Scientist: The target is an AAA family ATPase from Acidithiobacillus, possibly just one domain of it: MPDLKISPLVIFTVGTAASGKSTWARSVQSRYTGLRIAVIERDEIRVSLHEGRIEGVFSWLAWNPALEGKVQRLWEQRVRGAIGTHDVLVLADTHLDVGDLAKKAQWLRDQGVTEMSVHYFPALPLMELIRRDRGRGHPVGGEVLREHIKKLEPEDRYWEAVDGL

The starting minibinder is: MSERERKRRRRKKLRRALYKFILFIFDNEIENFEEFKEEFFEFLEDVDDDEEEKILLEFYEIIKEYIQNGGEFDLDRILKLALEEYRRRR

The two are predicted to dock like this:
């Protein structure tokens, strides 16, 4: 019998910028066409808001903190929409802060999500991350990458955060 | 440990096994059942929880039986079989 109330499996990627999270998520989405897989990234929302409101290509030097409230609202709207329409939801942000991840996981539980997972991307050497970052549409730069490496914790901390432990 | 606590622990182990299986599928480029078998048992060596390992082997046996009964190797179908077994047990 079909289960009309099955919530999606949510996968949180965890890792620095340029670690391959978005590439992995898009590869999964394109490979498994028999599943409805959504990929949601806050950076895409930021880019879309910038390029829809201000002429010119987005860069992190032009980042506008006043728009972050709207980024959050649009992110929440997209996530709520995907919960009702998809089998798998990949939230492909860095999720480096364990406390913030725990709050997001709780918010998802409040939305009715019961199945959550972590996909952990181990830190790569800084110079490798810098090389990868240069090839991205919106590079974040070495200083940000260095901070991301410092913030990244062992994988079990993120599983604990997602499990509510 | 109370019965309620024991059930919660088992459900948590089942959920974690399912997630490990799904990530195993997503992380590997598997094209046929023989590759699936080889990659699965290599992946299983890294599982350090006996209850999760047992559950993962049960998922594998369901998939093996499906293939042996003439099922076509298809990762989307394999993921659905694992999800169906999870739903039956939860």
């Amino acid at each position: 019998m079909p289960d009309l109330k099955i919530s999606p499996l949510v996968i949180f990627t965890v890792g620095t910028a340029a670690s391959g999270k978005s590439t992995w998520a898009r590869s999964v989405q394109s490979r498994y066409t028999g599943l409805r897989i959504a990929v949601i990234e806050r950076d895409e929302i930021r880019v879309s808001l910038h390029e829809g409101r201000i002429e010119g290509v987005f860069s992190w030097l032009a980042w506008n903190p006043a728009l972050e409230g709207k980024v959050q609202r649009l992110w929440e709207q997209r996530v709520r929409g995907a919960i009702g329409t998809h089998d798998v939801l990949v939230l492909a942000d860095t999720h480096l802060d364990v406390g913030d991840l725990a709050k997001k996981a709780q918010w998802l539980r409040d939305q009715g999500v019961t199945e959550m997972s972590v996909h952990y991307f181990p830190a790569l050497p800084l110079m490798e991350l810098i090389r990868r970052d240069r090839g991205r549409g919106h590079p974040v730069g070495g200083e940000v990458l260095r901070e991301h490496i410092k913030k990244l914790e062992p994988e079990d901390r993120y599983w604990e955060a997602v499990d509510g432990l | 440990m109370s019965e309620r606590e024991r059930k919660r622990r088992r459900r948590k182990k089942l959920r974690r096994a399912l997630y490990k299986f799904i990530l195993f599928i997503f992380d590997n480029e598997i094209e046929n059942f023989e590759e699936f078998k080889e990659e699965f048992f290599e992946f299983l060596e890294d599982v350090d929880d006996d209850e999760e390992e047992k559950i993962l082997l049960e998922f594998y046996e369901i998939i093996k039986e499906y293939i042996q009964n003439g099922g076509e190797f298809d990762l989307d179908r394999i993921l659905k079989l694992a999800l169906e077994e999870y739903r039956r047990r939860r």

All structures and binding effects here are computed, not measured.

The first trial makes R16F and D27L in binder helix 1. How does it fare?

Colleague: It scores below the starting sequence. Both changes replace charged side chains with hydrophobic ones, but neither design has a reliably modelled binding position, so contacts cannot explain the drop. The start remains the parent sequence.

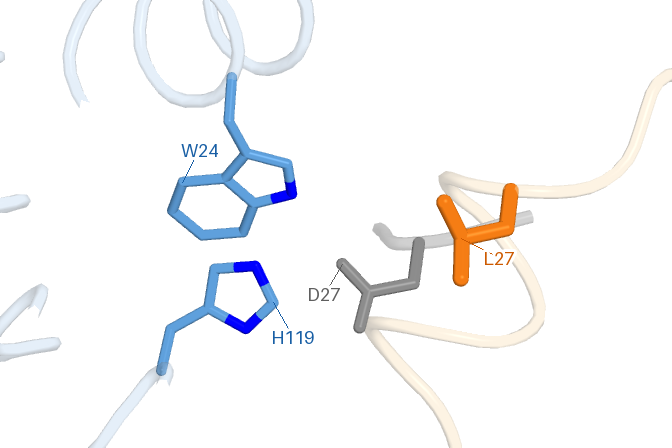
D27L near target Trp24 and His119, with old side chains gray, new ones orange and target residues blue in the close-ups. Here and below, any dashes link polar atoms that lie close in one sampled model; the discussion ignores those that don't recur across predictions.

Scientist: What about L23H in helix 1, with N28D in the following loop?

Colleague: The pair is predicted to be damaging and is dropped. It makes the binder more polar and adds a negative charge, but placement stays uncertain, leaving the cause unclear.

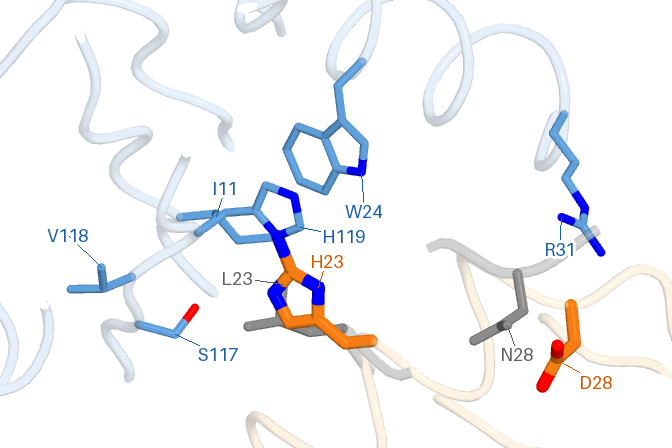
L23H and N28D, with target residues including Ile11, Trp24 and Arg31.

Scientist: And R15K in helix 1, with I67V in helix 3?

Colleague: This variant also scores below the parent sequence, which stays. The changes are conservative, keeping a positive charge and a branched hydrophobic group, and again there is no dependable interface to interpret.

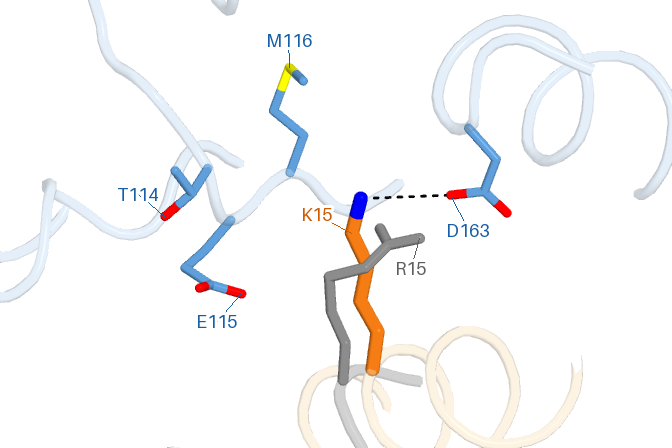
R15K near target Thr114, Glu115, Met116 and Asp163.

Scientist: Next come L75D and D76N, neighbors in helix 4.

Colleague: Together they are predicted to stabilize the complex greatly, and the binder now takes up a defined position. Its Asp75 forms a salt bridge with target Arg31, and hydrogen-bonds to and rests against target Tyr32. Its Asn76 also meets Tyr32 and hydrogen-bonds to target Thr33, backbone included.

The negative charge has moved by one position, plausibly to where it best meets the arginine, while the neutral amide can donate hydrogen bonds as the old aspartate could not. Neither change is tested alone, so they share the credit. This becomes the parent sequence.

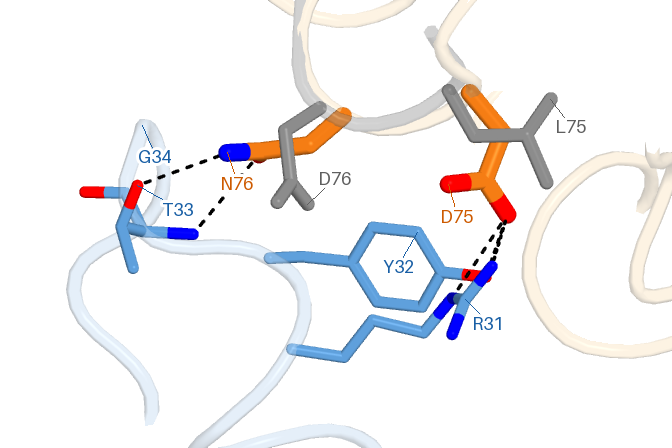
L75D and D76N beside target Arg31 to Gly34, with the old binder laid onto the new pose.

Scientist: What happens with Y19Q and L23F in helix 1?

Colleague: The binder is predicted to bind much more weakly, and its placement becomes uncertain. In the parent sequence, Tyr19 lies against target Pro8, Leu9 and Glu115 and hydrogen-bonds to the backbone of Ser7. Binder Leu23 sits on the target's strands at Leu9, Ile11 and Ser117. Glutamine gives up a flat ring, and phenylalanine may crowd the leucine's space. Neither is kept.

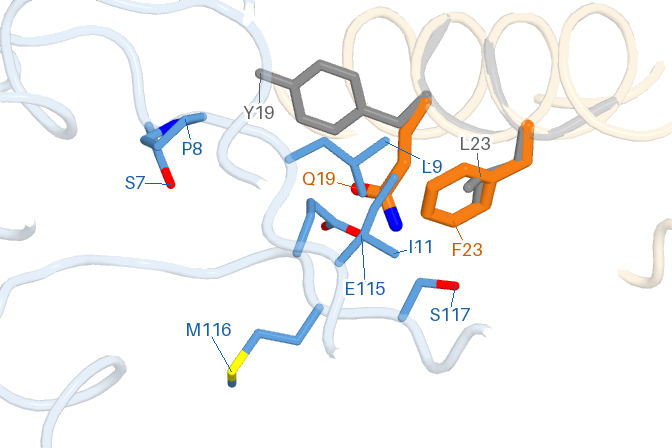
Y19Q and L23F laid onto the parent pose, near target residues including Pro8, Leu9, Ile11 and Ser117.

Scientist: How about Y86M in helix 4 and R90N at the binder's tail?

Colleague: That scores far below the parent sequence and is discarded. No clear binding position survives, although binder Tyr86 has no consistent contact with the target and Arg90 only grazes target Ile6. Such sparse contacts don't explain the loss.

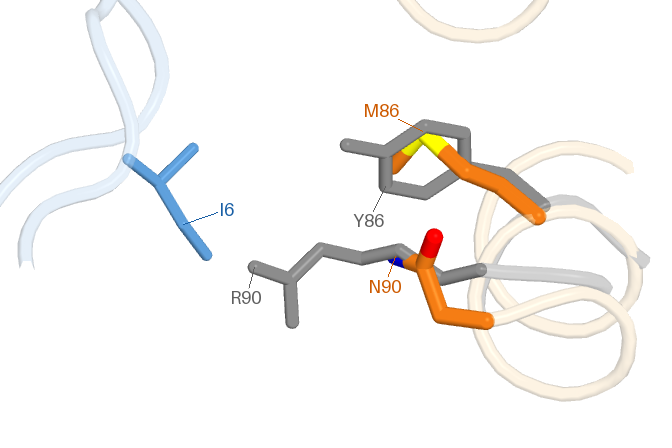
Y86M and R90N laid onto the parent pose, with target Ile6.

Scientist: What do R15L and Y19I do in helix 1?

Colleague: They are predicted to destabilize the complex severely, so the parent sequence stands. The binder shifts. Position 15 trades faint contacts with target Ser7 and Thr114 for faint ones with Leu9 and Met116. Ile19 meets target Leu9 and Ser117, but lacks the tyrosine's backbone hydrogen bond.

Binder Arg16 loses its salt bridge to target Glu115, and binder Ile22 leaves target Leu35. New contacts, from binder Arg16 to Trp159 and binder Leu23 to Trp24 and His119, apparently don't compensate. This partly polar patch may be poorly served by purely hydrophobic side chains.

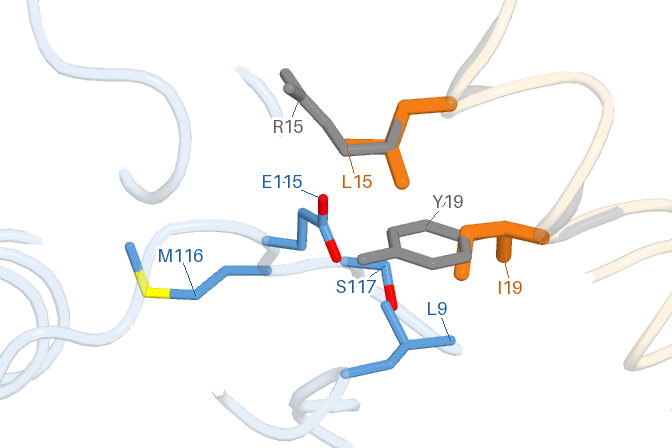
R15L and Y19I near target Leu9 and Glu115 to Ser117, with the old binder laid onto the new pose.

Scientist: Suppose we take D27E in helix 1 and N76Q in helix 4, each one carbon longer.

Colleague: Predicted binding is much weaker, and both are dropped. Binder residue 27 skims target His119 either way. Gln76 still meets target Tyr32 and hydrogen-bonds to Thr33, but its backbone partner switches from Thr33 to Arg31. The binder moves, its Lys80 losing a hydrogen bond to Thr33, and both Lys80 and Leu83 leaving target Gly34. The longer amide may hold helix 4 out of register with this loop.

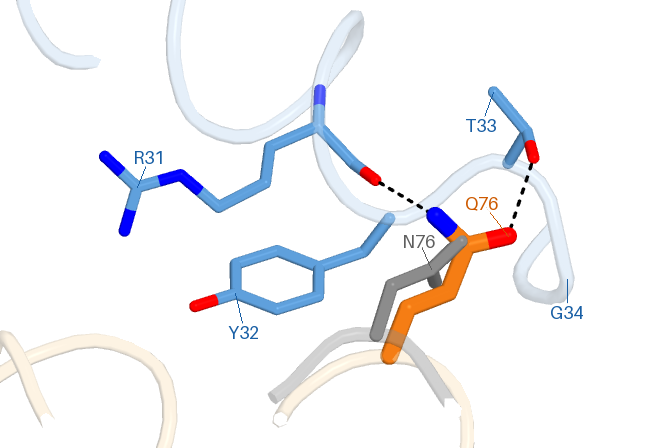
N76Q beside target Arg31, Tyr32, Thr33 and Gly34.

Scientist: And aromatic residues at those positions, D27Y and N76F?

Colleague: They are predicted to be highly damaging and are not kept. The binder no longer settles in one place. Phenylalanine cannot make Asn76's hydrogen bonds to target Thr33, which fits a preference for a compact amide there, though the bulkier Tyr27 could also contribute.

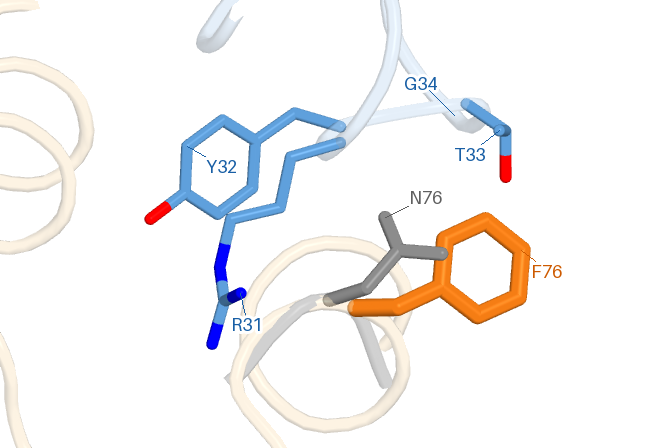
N76F laid onto the parent pose, beside target Arg31 to Gly34.

Scientist: What follows from Y19H in helix 1 and L83A in helix 4?

Colleague: This variant is predicted to bind more tightly and becomes the parent sequence. Binder His19 keeps a ring against target Pro8, Leu9 and Glu115, and hydrogen-bonds to Glu115 in place of the Ser7 backbone. Binder Arg15 now lies against target Ser7, hydrogen-bonds to Thr114 and forms a salt bridge with Glu115. Ala83 only brushes target Gly34 and Leu35, where leucine made fuller contact.

The smaller ring may let polar groups gather around the glutamate, but the changes come together, so alanine's share is unknown.

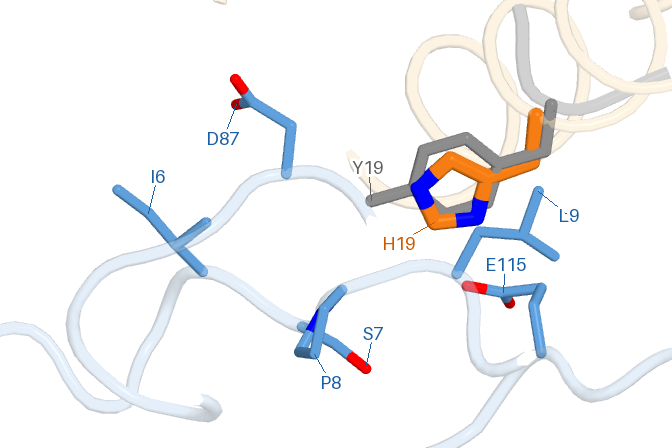
Y19H among target residues including Ser7, Pro8, Leu9 and Glu115.

Scientist: Now R15K and H19K, both in helix 1?

Colleague: The result scores far below the parent sequence, which is retained. The binder's position becomes doubtful, even though lysines could in principle pair with target Glu115. Lysine has neither arginine's broad hydrogen-bonding group nor histidine's ring, so positive charge alone seems insufficient.

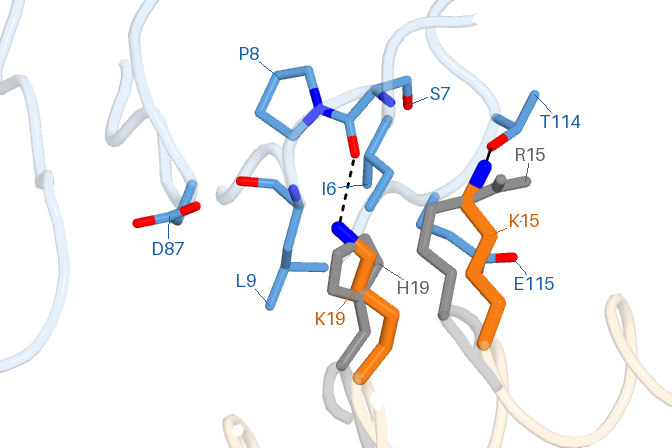
R15K and H19K near target residues including Pro8, Leu9, Thr114 and Glu115.

Scientist: How do D75M and L79V in helix 4 compare?

Colleague: A large destabilization of the complex is predicted, with no reliable placement, so both are discarded. Methionine cannot make Asp75's salt bridge to target Arg31 or its hydrogen bond to Tyr32. Valine has less reach than Leu79, which nestles against target Tyr32 and Leu35. Either could be responsible.

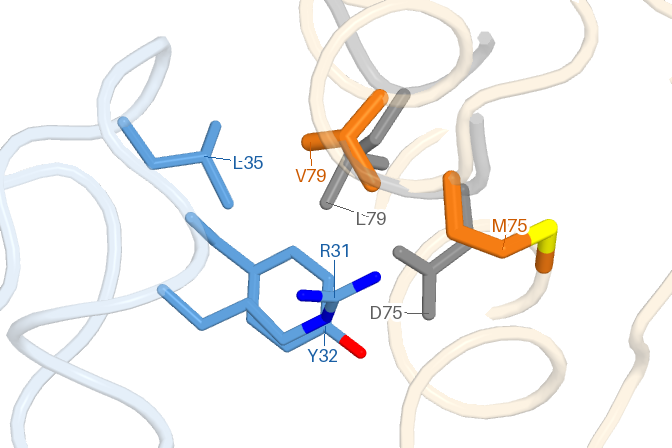
D75M and L79V laid onto the parent pose, near target Arg31, Tyr32 and Leu35.

Scientist: What if H19K comes with R87K in helix 4?

Colleague: That is predicted to bind far more weakly and is set aside. The modelled interface is again uncertain. Binder Arg87 only grazes target Gly34, so losing His19's ring and its hydrogen bond to target Glu115 looks the likelier cause.

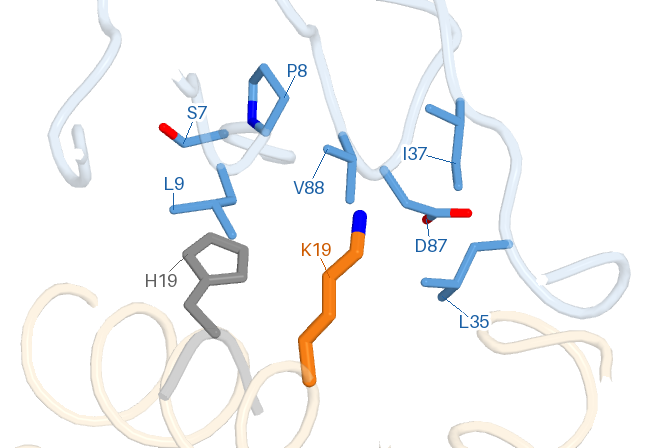
H19K laid onto the parent pose, near target residues including Pro8, Leu9 and Leu35.

Scientist: And H19K with R90N at the tail?

Colleague: It scores far below the parent sequence too, without a settled position, and is dropped. Binder Arg90 rests on target Ile6 in the parent sequence, and asparagine may be too short for that. Both changes have already appeared in unfavorable pairs, so neither can be singled out.

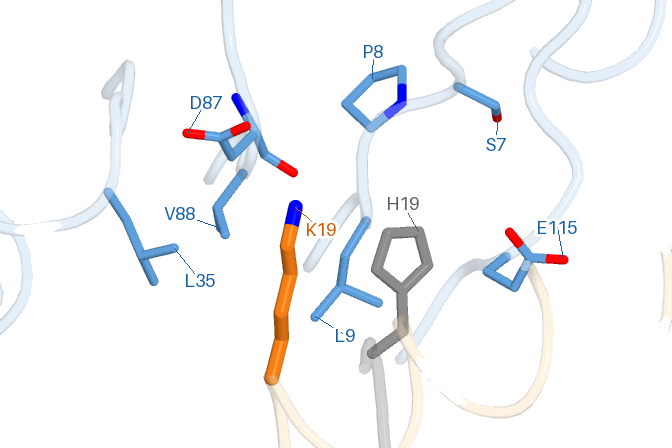
H19K laid onto the parent pose, near target residues including Pro8, Leu9 and Glu115.

Scientist: What about combining H19K and D75M?

Colleague: The combination is predicted to be very damaging, leaving the parent sequence in place. Here the binder shifts. Lys19 retains only the contact with target Leu9, and Met75 just brushes target Tyr32, with no salt bridge to Arg31. Binder Arg15 also loses target Ser7, Thr114 and Glu115. Both polar anchors appear to be weakened at once.

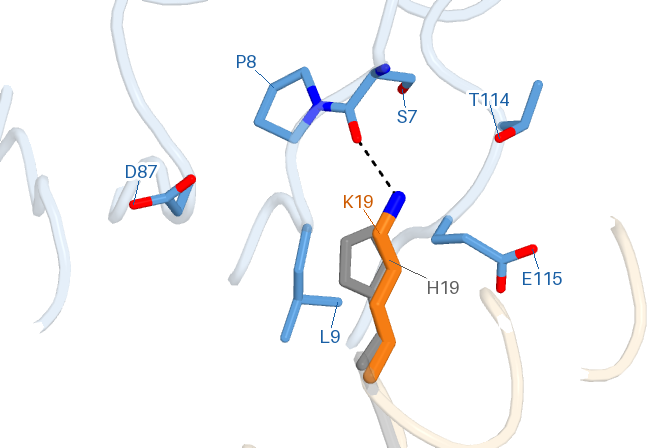
H19K near target residues including Pro8, Leu9, Thr114 and Glu115.

Scientist: How do K12R in helix 1 and E35D in helix 2 fare?

Colleague: Much weaker binding is predicted, and they are not carried forward. Both preserve charge, and neither original residue consistently touches the target, yet the binder's placement becomes unreliable. The contacts offer no explanation.

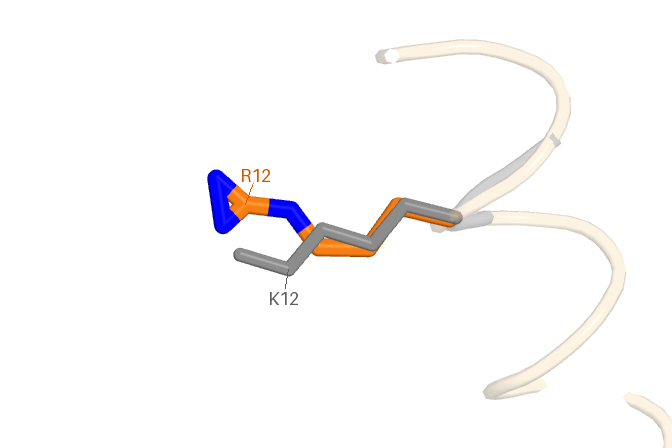
K12R laid onto the parent pose, with no target residue close enough to draw.

Scientist: And F33L with F40T in helix 2?

Colleague: They are predicted to destabilize the complex strongly and are dropped, with no clear placement remaining. Neither phenylalanine makes lasting contact with the target. They might support the binder's own fold, which smaller side chains could loosen, but that is conjecture.

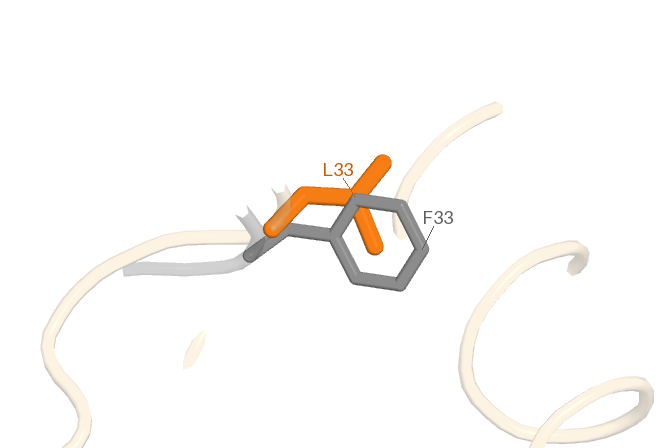
F33L laid onto the parent pose, with no target residue close enough to draw.

Scientist: Which design is best overall?

Colleague: The one carrying L75D, D76N, Y19H and L83A. It scores far above the start and has a confidently predicted interface: MSERERKRRRRKKLRRALHKFILFIFDNEIENFEEFKEEFFEFLEDVDDDEEEKILLEFYEIIKEYIQNGGEFDDNRILKLAAEEYRRRR

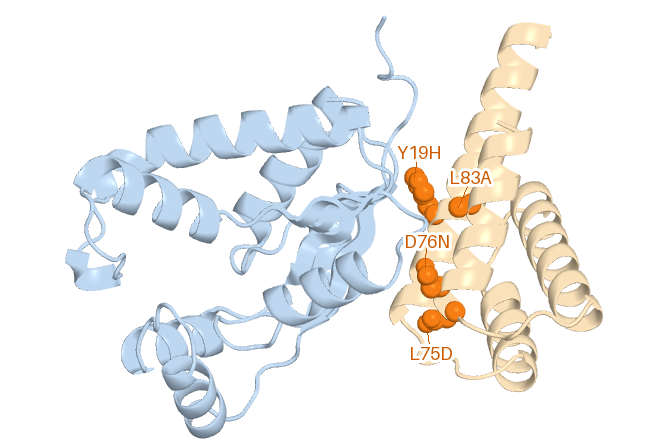
The final complex, with the target pale blue, the binder pale orange and side chains that differ from the start as orange spheres.

Scientist: So what does this target want from a binder?

Colleague: The predictions favor a hydrophobic center between two polar anchors. In the center, binder Ile22, Leu23, Ile25, Phe26 and Leu79 cover a target surface that includes Leu9, Ile11, Trp24, Val28, Tyr32, Leu35 and Val88.

At one anchor, target Glu115 is met by binder arginines at 15 and 16 and a small hydrogen-bonding ring at 19. At the other, binder aspartates at 74 and 75 pair with target Arg31, while a short amide at 76 and a lysine at 80 hydrogen-bond to target Thr33.

With the caution that every change is tested in a pair, the predictions argue against losing the ring at 19, replacing Arg15, putting hydrophobic residues at 75 or enlarging 76. They also disfavor trimming the helix 2 phenylalanines, or assuming that a residue away from the interface is free to change.